# A minibinder against the VapC9 PIN-like protein

The binder covered a patch of helix, strand and loop on the VapC9 PIN-like domain-containing protein from Nitrososphaerota, where nonpolar side chains mixed with polar groups and exposed backbone. The 87-residue minibinder met it with helices 1 and 2. All structures and binding changes described here were predicted, not measured.

Target sequence: MVEVICDTSFLIHLATRKIKNMDSINTEIGQIQFVVPSAVLNELKKLSKSQKKKQDAITTLEFARNLKTTQMSGKFADQAIIERVRKRGGIIATVDNELKNKIKSLNGSVMSFSNDKIVLES

Starting binder: DRRERRQRLENAVQFAGFMLQNGQPPSAADMLVSALERYYDVDDPEDEEVFQTAYNQLSQALGSSPAAKRLLESVKEVLRRRRRRRR

Each step mutated the incumbent, the best design up to that point, and was compared with it.

## 1. R38H/Y39F

In our computational screen, R38H/Y39F was predicted to strengthen binding. On binder helix 2, Arg38 had formed a salt bridge with target Glu62 but sat near the like charge of target Arg65. His38 hydrogen-bonded to Glu62, plausibly with less repulsion. Phe39 gave up the tyrosine's hydrogen bond to Glu62 and leaned on target Thr59. Neither mutation could be credited alone, and both were carried forward.

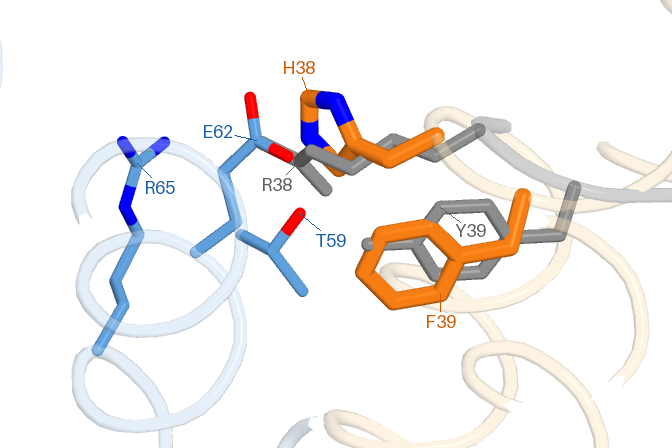
R38H/Y39F beside target Thr59, Glu62 and Arg65, with old side chains in gray, new ones in orange and target residues in blue. Each close-up shows one of several predicted models, with close polar atoms joined by dashes; a bond that most other predictions lack is treated as absent in the text.

## 2. A12L/F39D

The predicted effect of A12L/F39D was much weaker binding. Leu12, on binder helix 1, rested against target Phe63, which alanine had only grazed. Asp39, however, lost the contact with target Thr59, and binder Arg8 lost a salt bridge to target Asp56. A carboxylate near target Glu62 may have been repelled, although leucine could share the blame. The pair was discarded.

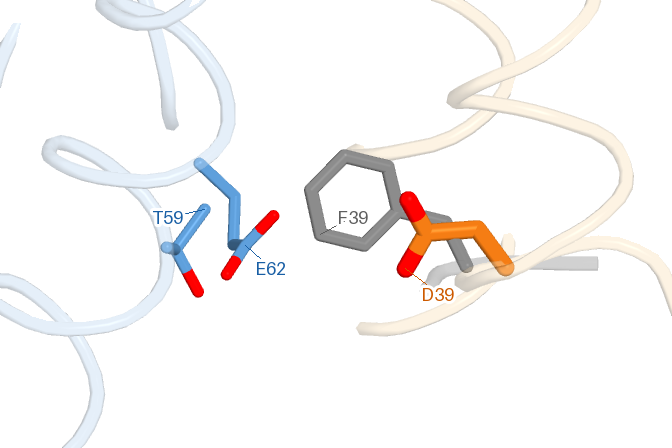
F39D with target Thr59 and Glu62.

## 3. Q14N/F15Y

The Q14N/F15Y change seemed to do nothing to predicted binding. On helix 1, the shorter Asn14 still touched target Met22 but lost the hydrogen bond to the backbone of target Ile19. Tyr15 kept the ring's contacts with target Met22, Phe34, Phe63 and Leu67, losing Leu14. Most of the nonpolar packing survived, perhaps explaining the tie. The incumbent stayed.

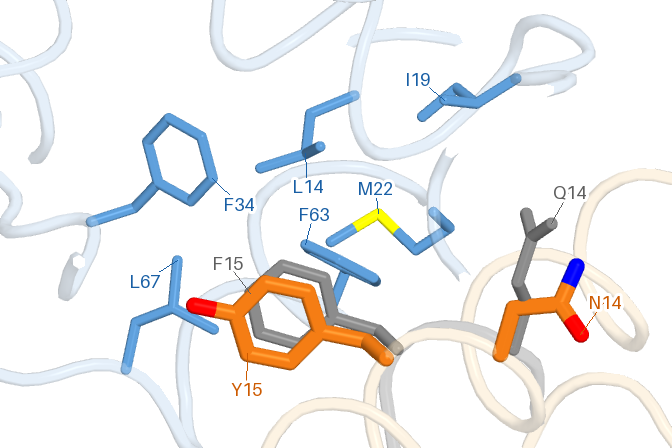
Q14N/F15Y with target Leu14, Ile19, Met22, Phe34, Phe63 and Leu67.

## 4. A12F

The predicted affinity of the A12F variant came out ahead of the incumbent's. Where alanine had scarcely reached target Phe63, the new ring lay against Thr59, Glu62 and Phe63. It probably filled spare room along this target helix, outweighing the hydrogen bonds that binder Gln21 and Asn22 lost to target backbone. A12F was kept.

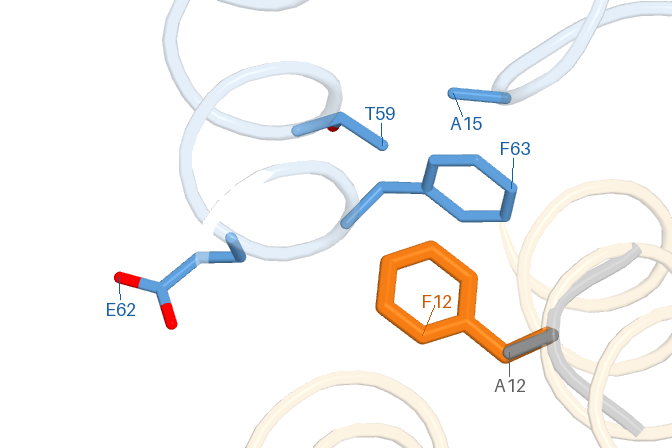
A12F with target Ala15, Thr59, Glu62 and Phe63.

## 5. R8I/F15Y

R8I/F15Y was classified as affinity-neutral in the prediction. On helix 1, Ile8 replaced arginine's salt bridge to target Asp56 and hydrogen bond to Thr59 with nonpolar contacts to Thr16 and Thr59. Tyr15 retained all of the phenylalanine's partners. Binder Gln21 and Asn22 regained their bonds to target backbone, while Phe12 slipped off Thr59. Gains and losses may have cancelled, and neither mutation was kept.

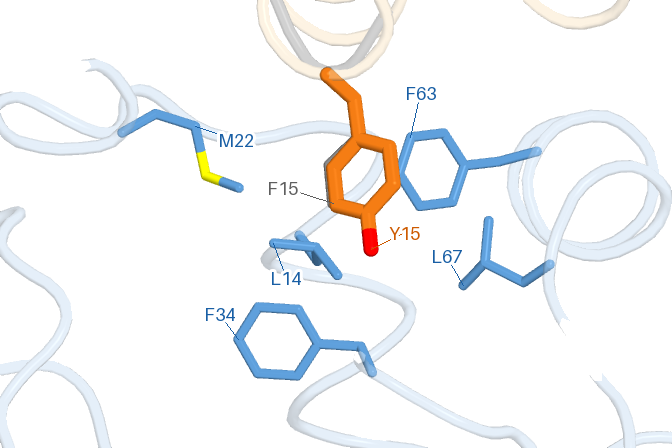
F15Y with target Leu14, Met22, Phe34, Phe63 and Leu67.

## 6. F15V/S27Y

In the F15V/S27Y variant, the modelled bond with the target was about as strong as in the incumbent. The small Val15 reached only target Leu14 and Phe63, giving up Met22, Phe34 and Leu67. On helix 2, Ser27 had just brushed target Asn66, whereas Tyr27 lay against Leu67 and Lys68. The added ring may have made up for the lost one, so valine alone was not shown to be harmless. The incumbent stood.

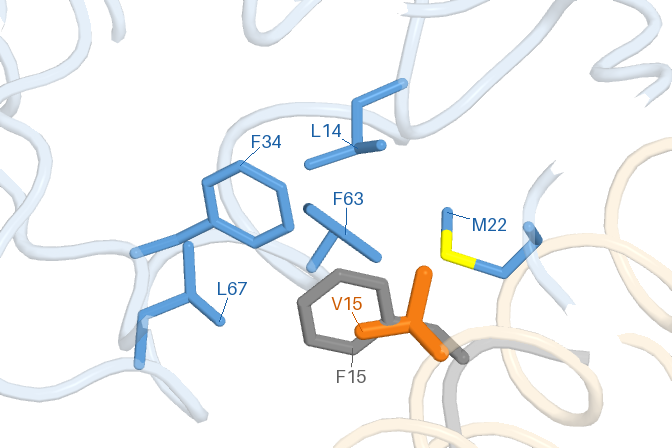
F15V with target Leu14, Met22, Phe34, Phe63 and Leu67.

## 7. Q7L/S34P

Q7L/S34P was predicted to weaken binding sharply. Leu7, on helix 1, kept glutamine's contact with target Lys18 but not Arg17. Pro34 removed the serine's hydrogen bond to target Asn66, and nearby binder Met31 lost its contact with target Phe63, as did His38 its hydrogen bond to Glu62. Proline lacks a backbone NH and may have distorted helix 2, though it was not tested alone. Both were dropped.

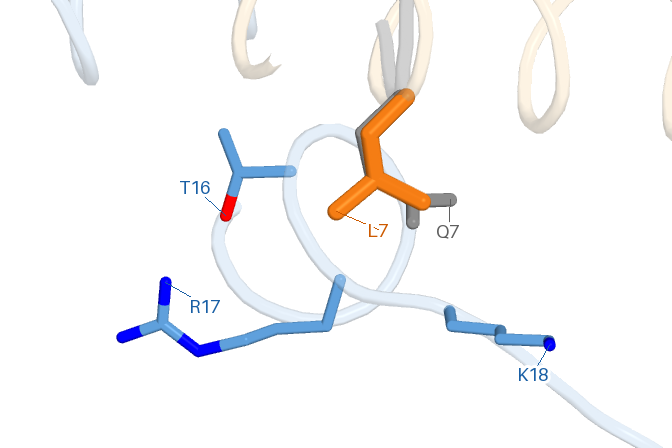
Q7L with target Thr16, Arg17 and Lys18.

## 8. L9F/F39Y

The predicted effect of L9F/F39Y was stronger binding. Phe39 had touched only target Thr59, while the restored tyrosine nestled against Thr59 and Glu62 and hydrogen-bonded to both. Binder Gln21 and Asn22 also recovered their bonds to target backbone. Position 9, on helix 1, had no lasting target contact with either side chain. The hydroxyl was thus the more visible explanation, but an indirect effect of Phe9 remained possible. Both entered the incumbent.

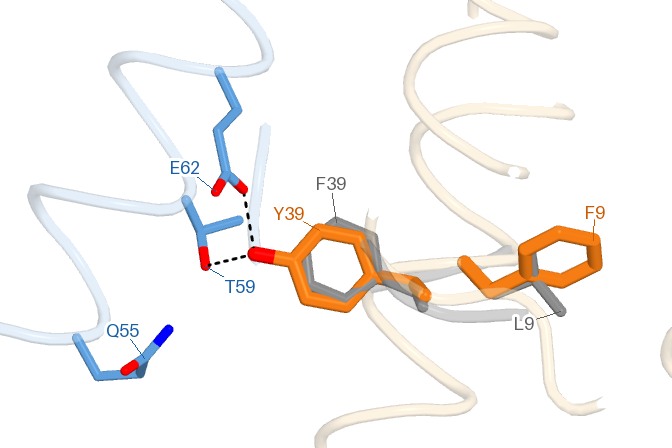
L9F/F39Y with target Gln55, Thr59 and Glu62.

## 9. R81K

R81K seemed to make no difference to computed binding. It exchanged one positive side chain for another on binder helix 4, where neither engaged the target. It was not adopted.

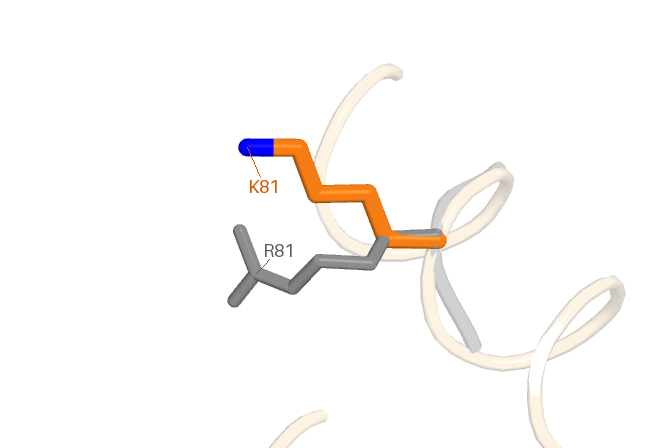
R81K, with no target residue near enough to draw.

## 10. N22S/V50K

Set against the incumbent, N22S/V50K came out about even in predicted affinity. On helix 1, Asn22 had touched target Met1 and hydrogen-bonded to Asn26 and the Ile32 backbone; serine only skimmed them. Position 50, on helix 3, stayed clear of the target. Either asparagine's bonds were worth little, or a new one from binder Gln24 to target Gln33 helped replace them. The pair was set aside.

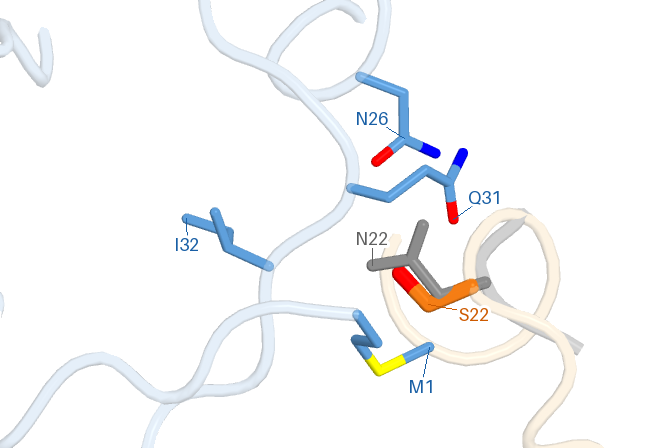
N22S with target Met1, Asn26, Gln31 and Ile32.

## 11. Q14D

The prediction classed Q14D as affinity-neutral. By now binder Gln14 simply rested on target Met22, and aspartate did the same, suggesting that the amide was dispensable. Gln14 remained.

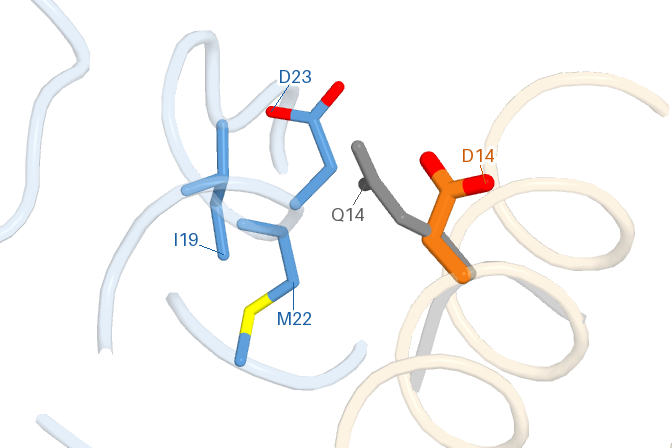
Q14D with target Ile19, Met22 and Asp23.

## 12. M19I/Q21L

With M19I/Q21L, the computed bond with the target was far weaker than in the incumbent. On helix 1, Ile19 lost methionine's faint contacts with target Asn66 and Leu67. Leu21 could not reproduce glutamine's hydrogen bond to the target Asp23 backbone, and binder Tyr39 lost its packing against target Glu62. The Asp23 bond had disappeared harmlessly before, so the contacts did not fully explain the drop. Neither mutation was retained.

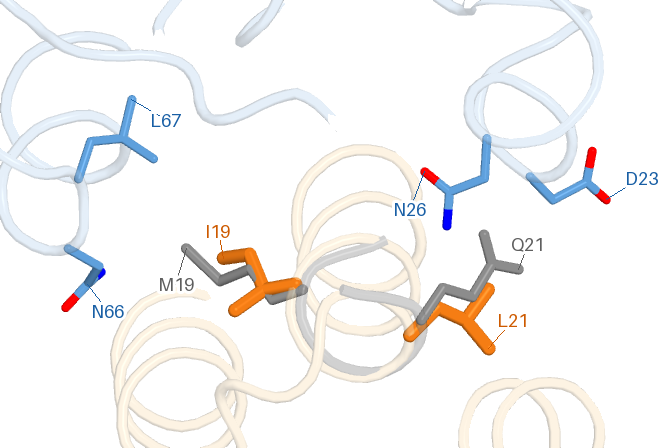
M19I/Q21L with target Asp23, Asn26, Asn66 and Leu67.

## 13. F12I

The screen predicted that F12I would greatly weaken binding. Isoleucine lost the ring's contacts with target Thr59 and Glu62 and hardly reached Phe63. Binder Arg8, Ser34 and Tyr39 also lost contacts, with target Thr16, Asn66 and Thr59 respectively. Being hydrophobic was apparently not enough: the site seemed to need the reach and flat face of the ring. Phe12 stayed.

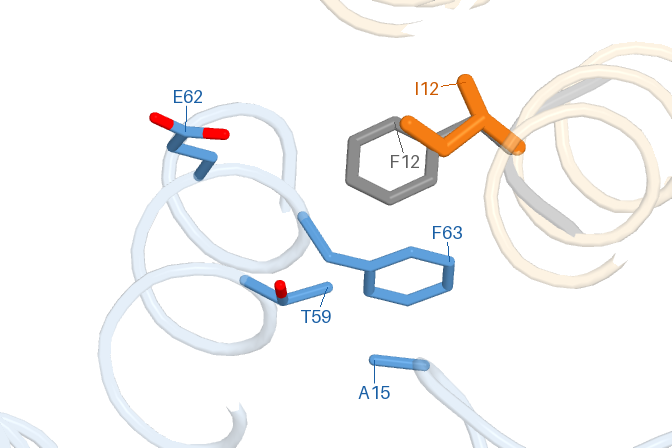
F12I with target Ala15, Thr59, Glu62 and Phe63.

## 14. F18R/N22G

The computed effect of F18R/N22G was much weaker binding. Phe18, on helix 1, had sat among target Met22, Ile25, Ile32 and Phe34. Arginine kept only the packing against Ile25 and added a hydrogen bond to the Ile32 backbone. Gly22 lost asparagine's hydrogen bonds. Since their loss was tolerated in step 10, a charge replacing the ring in a nonpolar site was the likelier cause, though glycine could also have loosened the helix. The variant was rejected.

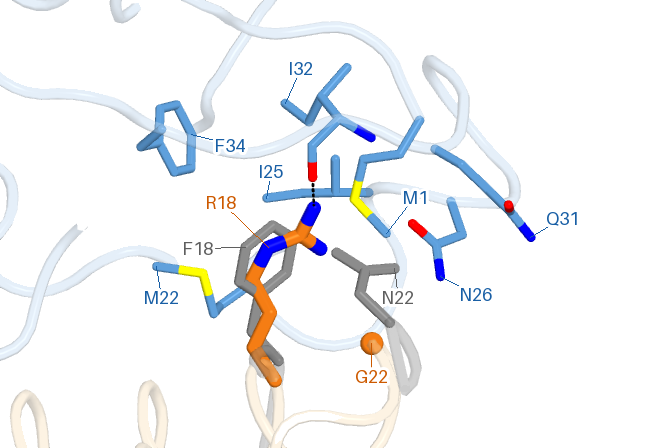
F18R/N22G with target Met1, Met22, Ile25, Asn26, Gln31, Ile32 and Phe34.

## 15. R8A/Y39L

R8A/Y39L appeared to do nothing to modelled binding. Ala8 lost the salt bridge to target Asp56 and hydrogen bond to Thr59, and Leu39 made none of tyrosine's contacts with Thr59 and Glu62. The contacts did not explain the tie, which cautioned against crediting step 8 to the tyrosine hydroxyl alone. The incumbent was unchanged.

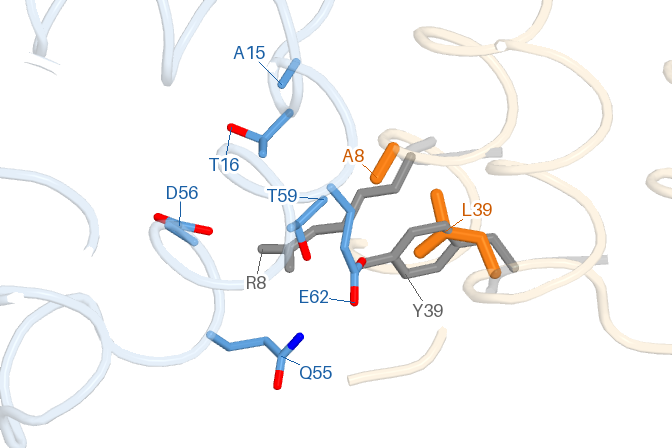
R8A/Y39L with target Ala15, Thr16, Gln55, Asp56, Thr59 and Glu62.

## 16. A54S

The computed affinity of A54S came out level with the incumbent's. Position 54, on binder helix 3, had no persistent target contact with or without the added hydroxyl. Alanine was retained.

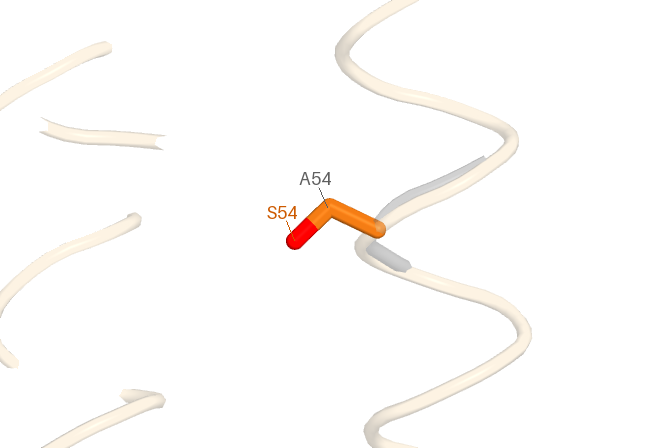
A54S, with no target residue near enough to draw.

## 17. F12E/H38F

F12E/H38F was classified as strongly affinity-reducing in the prediction. Glu12 abandoned the ring's packing, only grazing target Phe63, and brought negative charge toward target Glu62. Phe38 traded histidine's hydrogen bond to Glu62 for contact with target Arg65. Binder Gln7, Arg8 and Asn11 lost contacts too. Given step 13, removing Phe12 could have sufficed, leaving the part played by Phe38 unclear. Both were discarded.

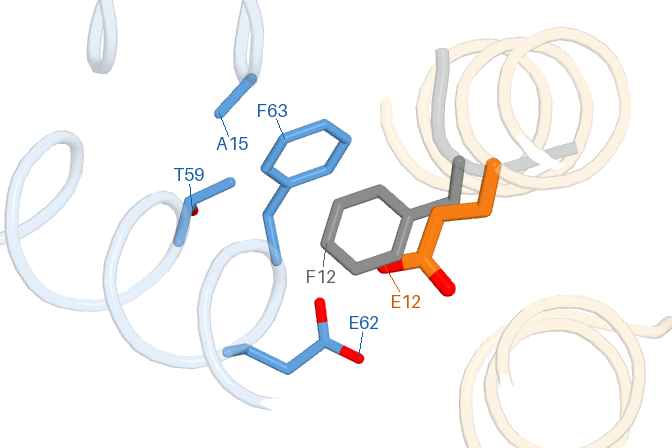
F12E with target Ala15, Thr59, Glu62 and Phe63.

## 18. D30S

In the D30S variant, the predicted bond with the target was about as strong as the incumbent's. On helix 2, serine hydrogen-bonded to target Asn66, which aspartate had only brushed. Elsewhere contacts shuffled, with binder Gln21 bonding to target Gln31 instead of Asp23. The new bond brought no evident net gain, and Asp30 stayed.

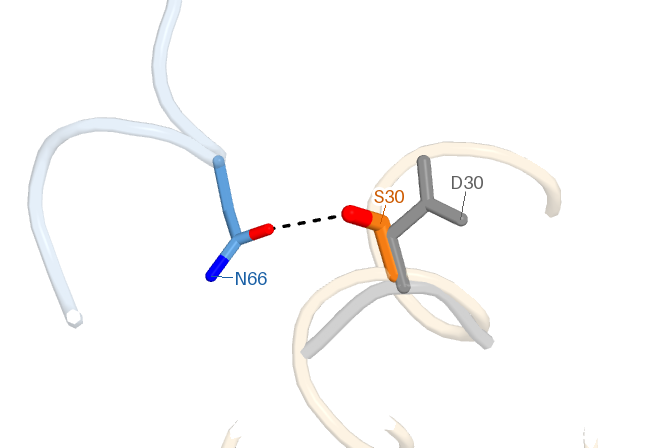
D30S with target Asn66.

## 19. Q14H

Q14H was predicted to leave binding essentially unchanged. Histidine made only glancing contact with target Met22, where glutamine had rested. Together with the asparagine and aspartate variants, this suggested that binder position 14 contributed little. The mutation was not kept.

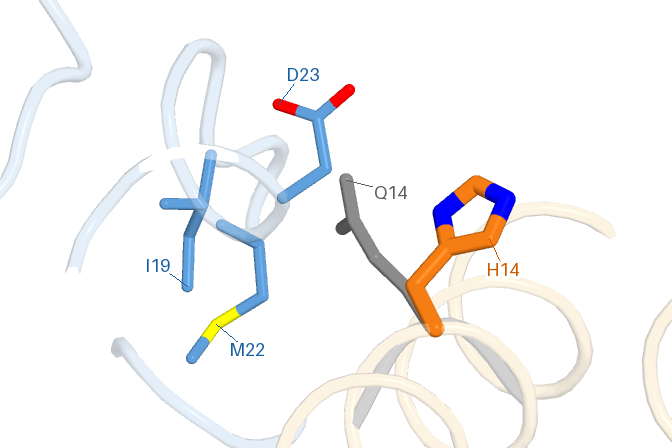
Q14H with target Ile19, Met22 and Asp23.

## The final design and what the target favors

The best design came from step 8. It differed from the start by L9F/A12F/R38H, with position 39 back to tyrosine. It was predicted to bind far better than the starting binder, through a confidently modelled interface.

Final binder: DRRERRQRFENFVQFAGFMLQNGQPPSAADMLVSALEHYYDVDDPEDEEVFQTAYNQLSQALGSSPAAKRLLESVKEVLRRRRRRRR

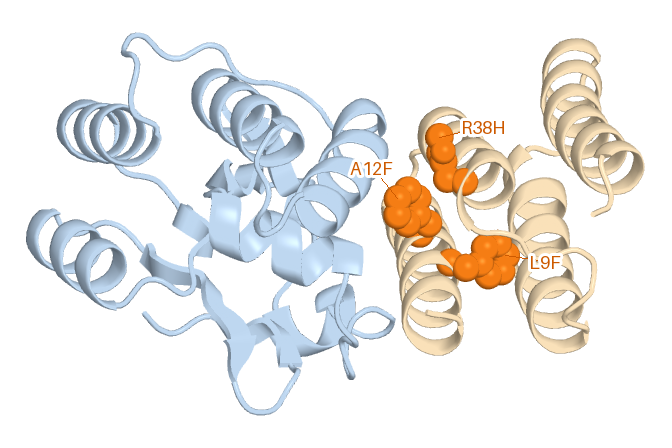
The final complex, with the target in pale blue, the binder in pale orange and side chains that differ from the start as orange spheres.

The predictions favored an aromatic face on binder helix 1. The clearest case was Phe12, against target Thr59, Glu62 and Phe63, where alanine and isoleucine each did worse. Phe18 appeared to suit the nonpolar site formed by target Met22, Ile25, Ile32 and Phe34. Position 15, between them, accepted phenylalanine or tyrosine; valine was tolerated in a variant that also added Tyr27.

On helix 2, the favored design offered uncharged hydrogen-bonding side chains: Ser34 to target Asn66, and His38 and Tyr39 to target Glu62, though none was tested alone. Binder positions 8, 14, 22, 30 and 39 each allowed a replacement, and the mutations tried on helices 3 and 4 made no evident difference.

The predictions argued against giving up Phe12. From paired mutations, and so less certainly, they also disfavored acidic residues at binder positions 12 or 39, arginine at 18, proline at 34, and the M19I/Q21L combination.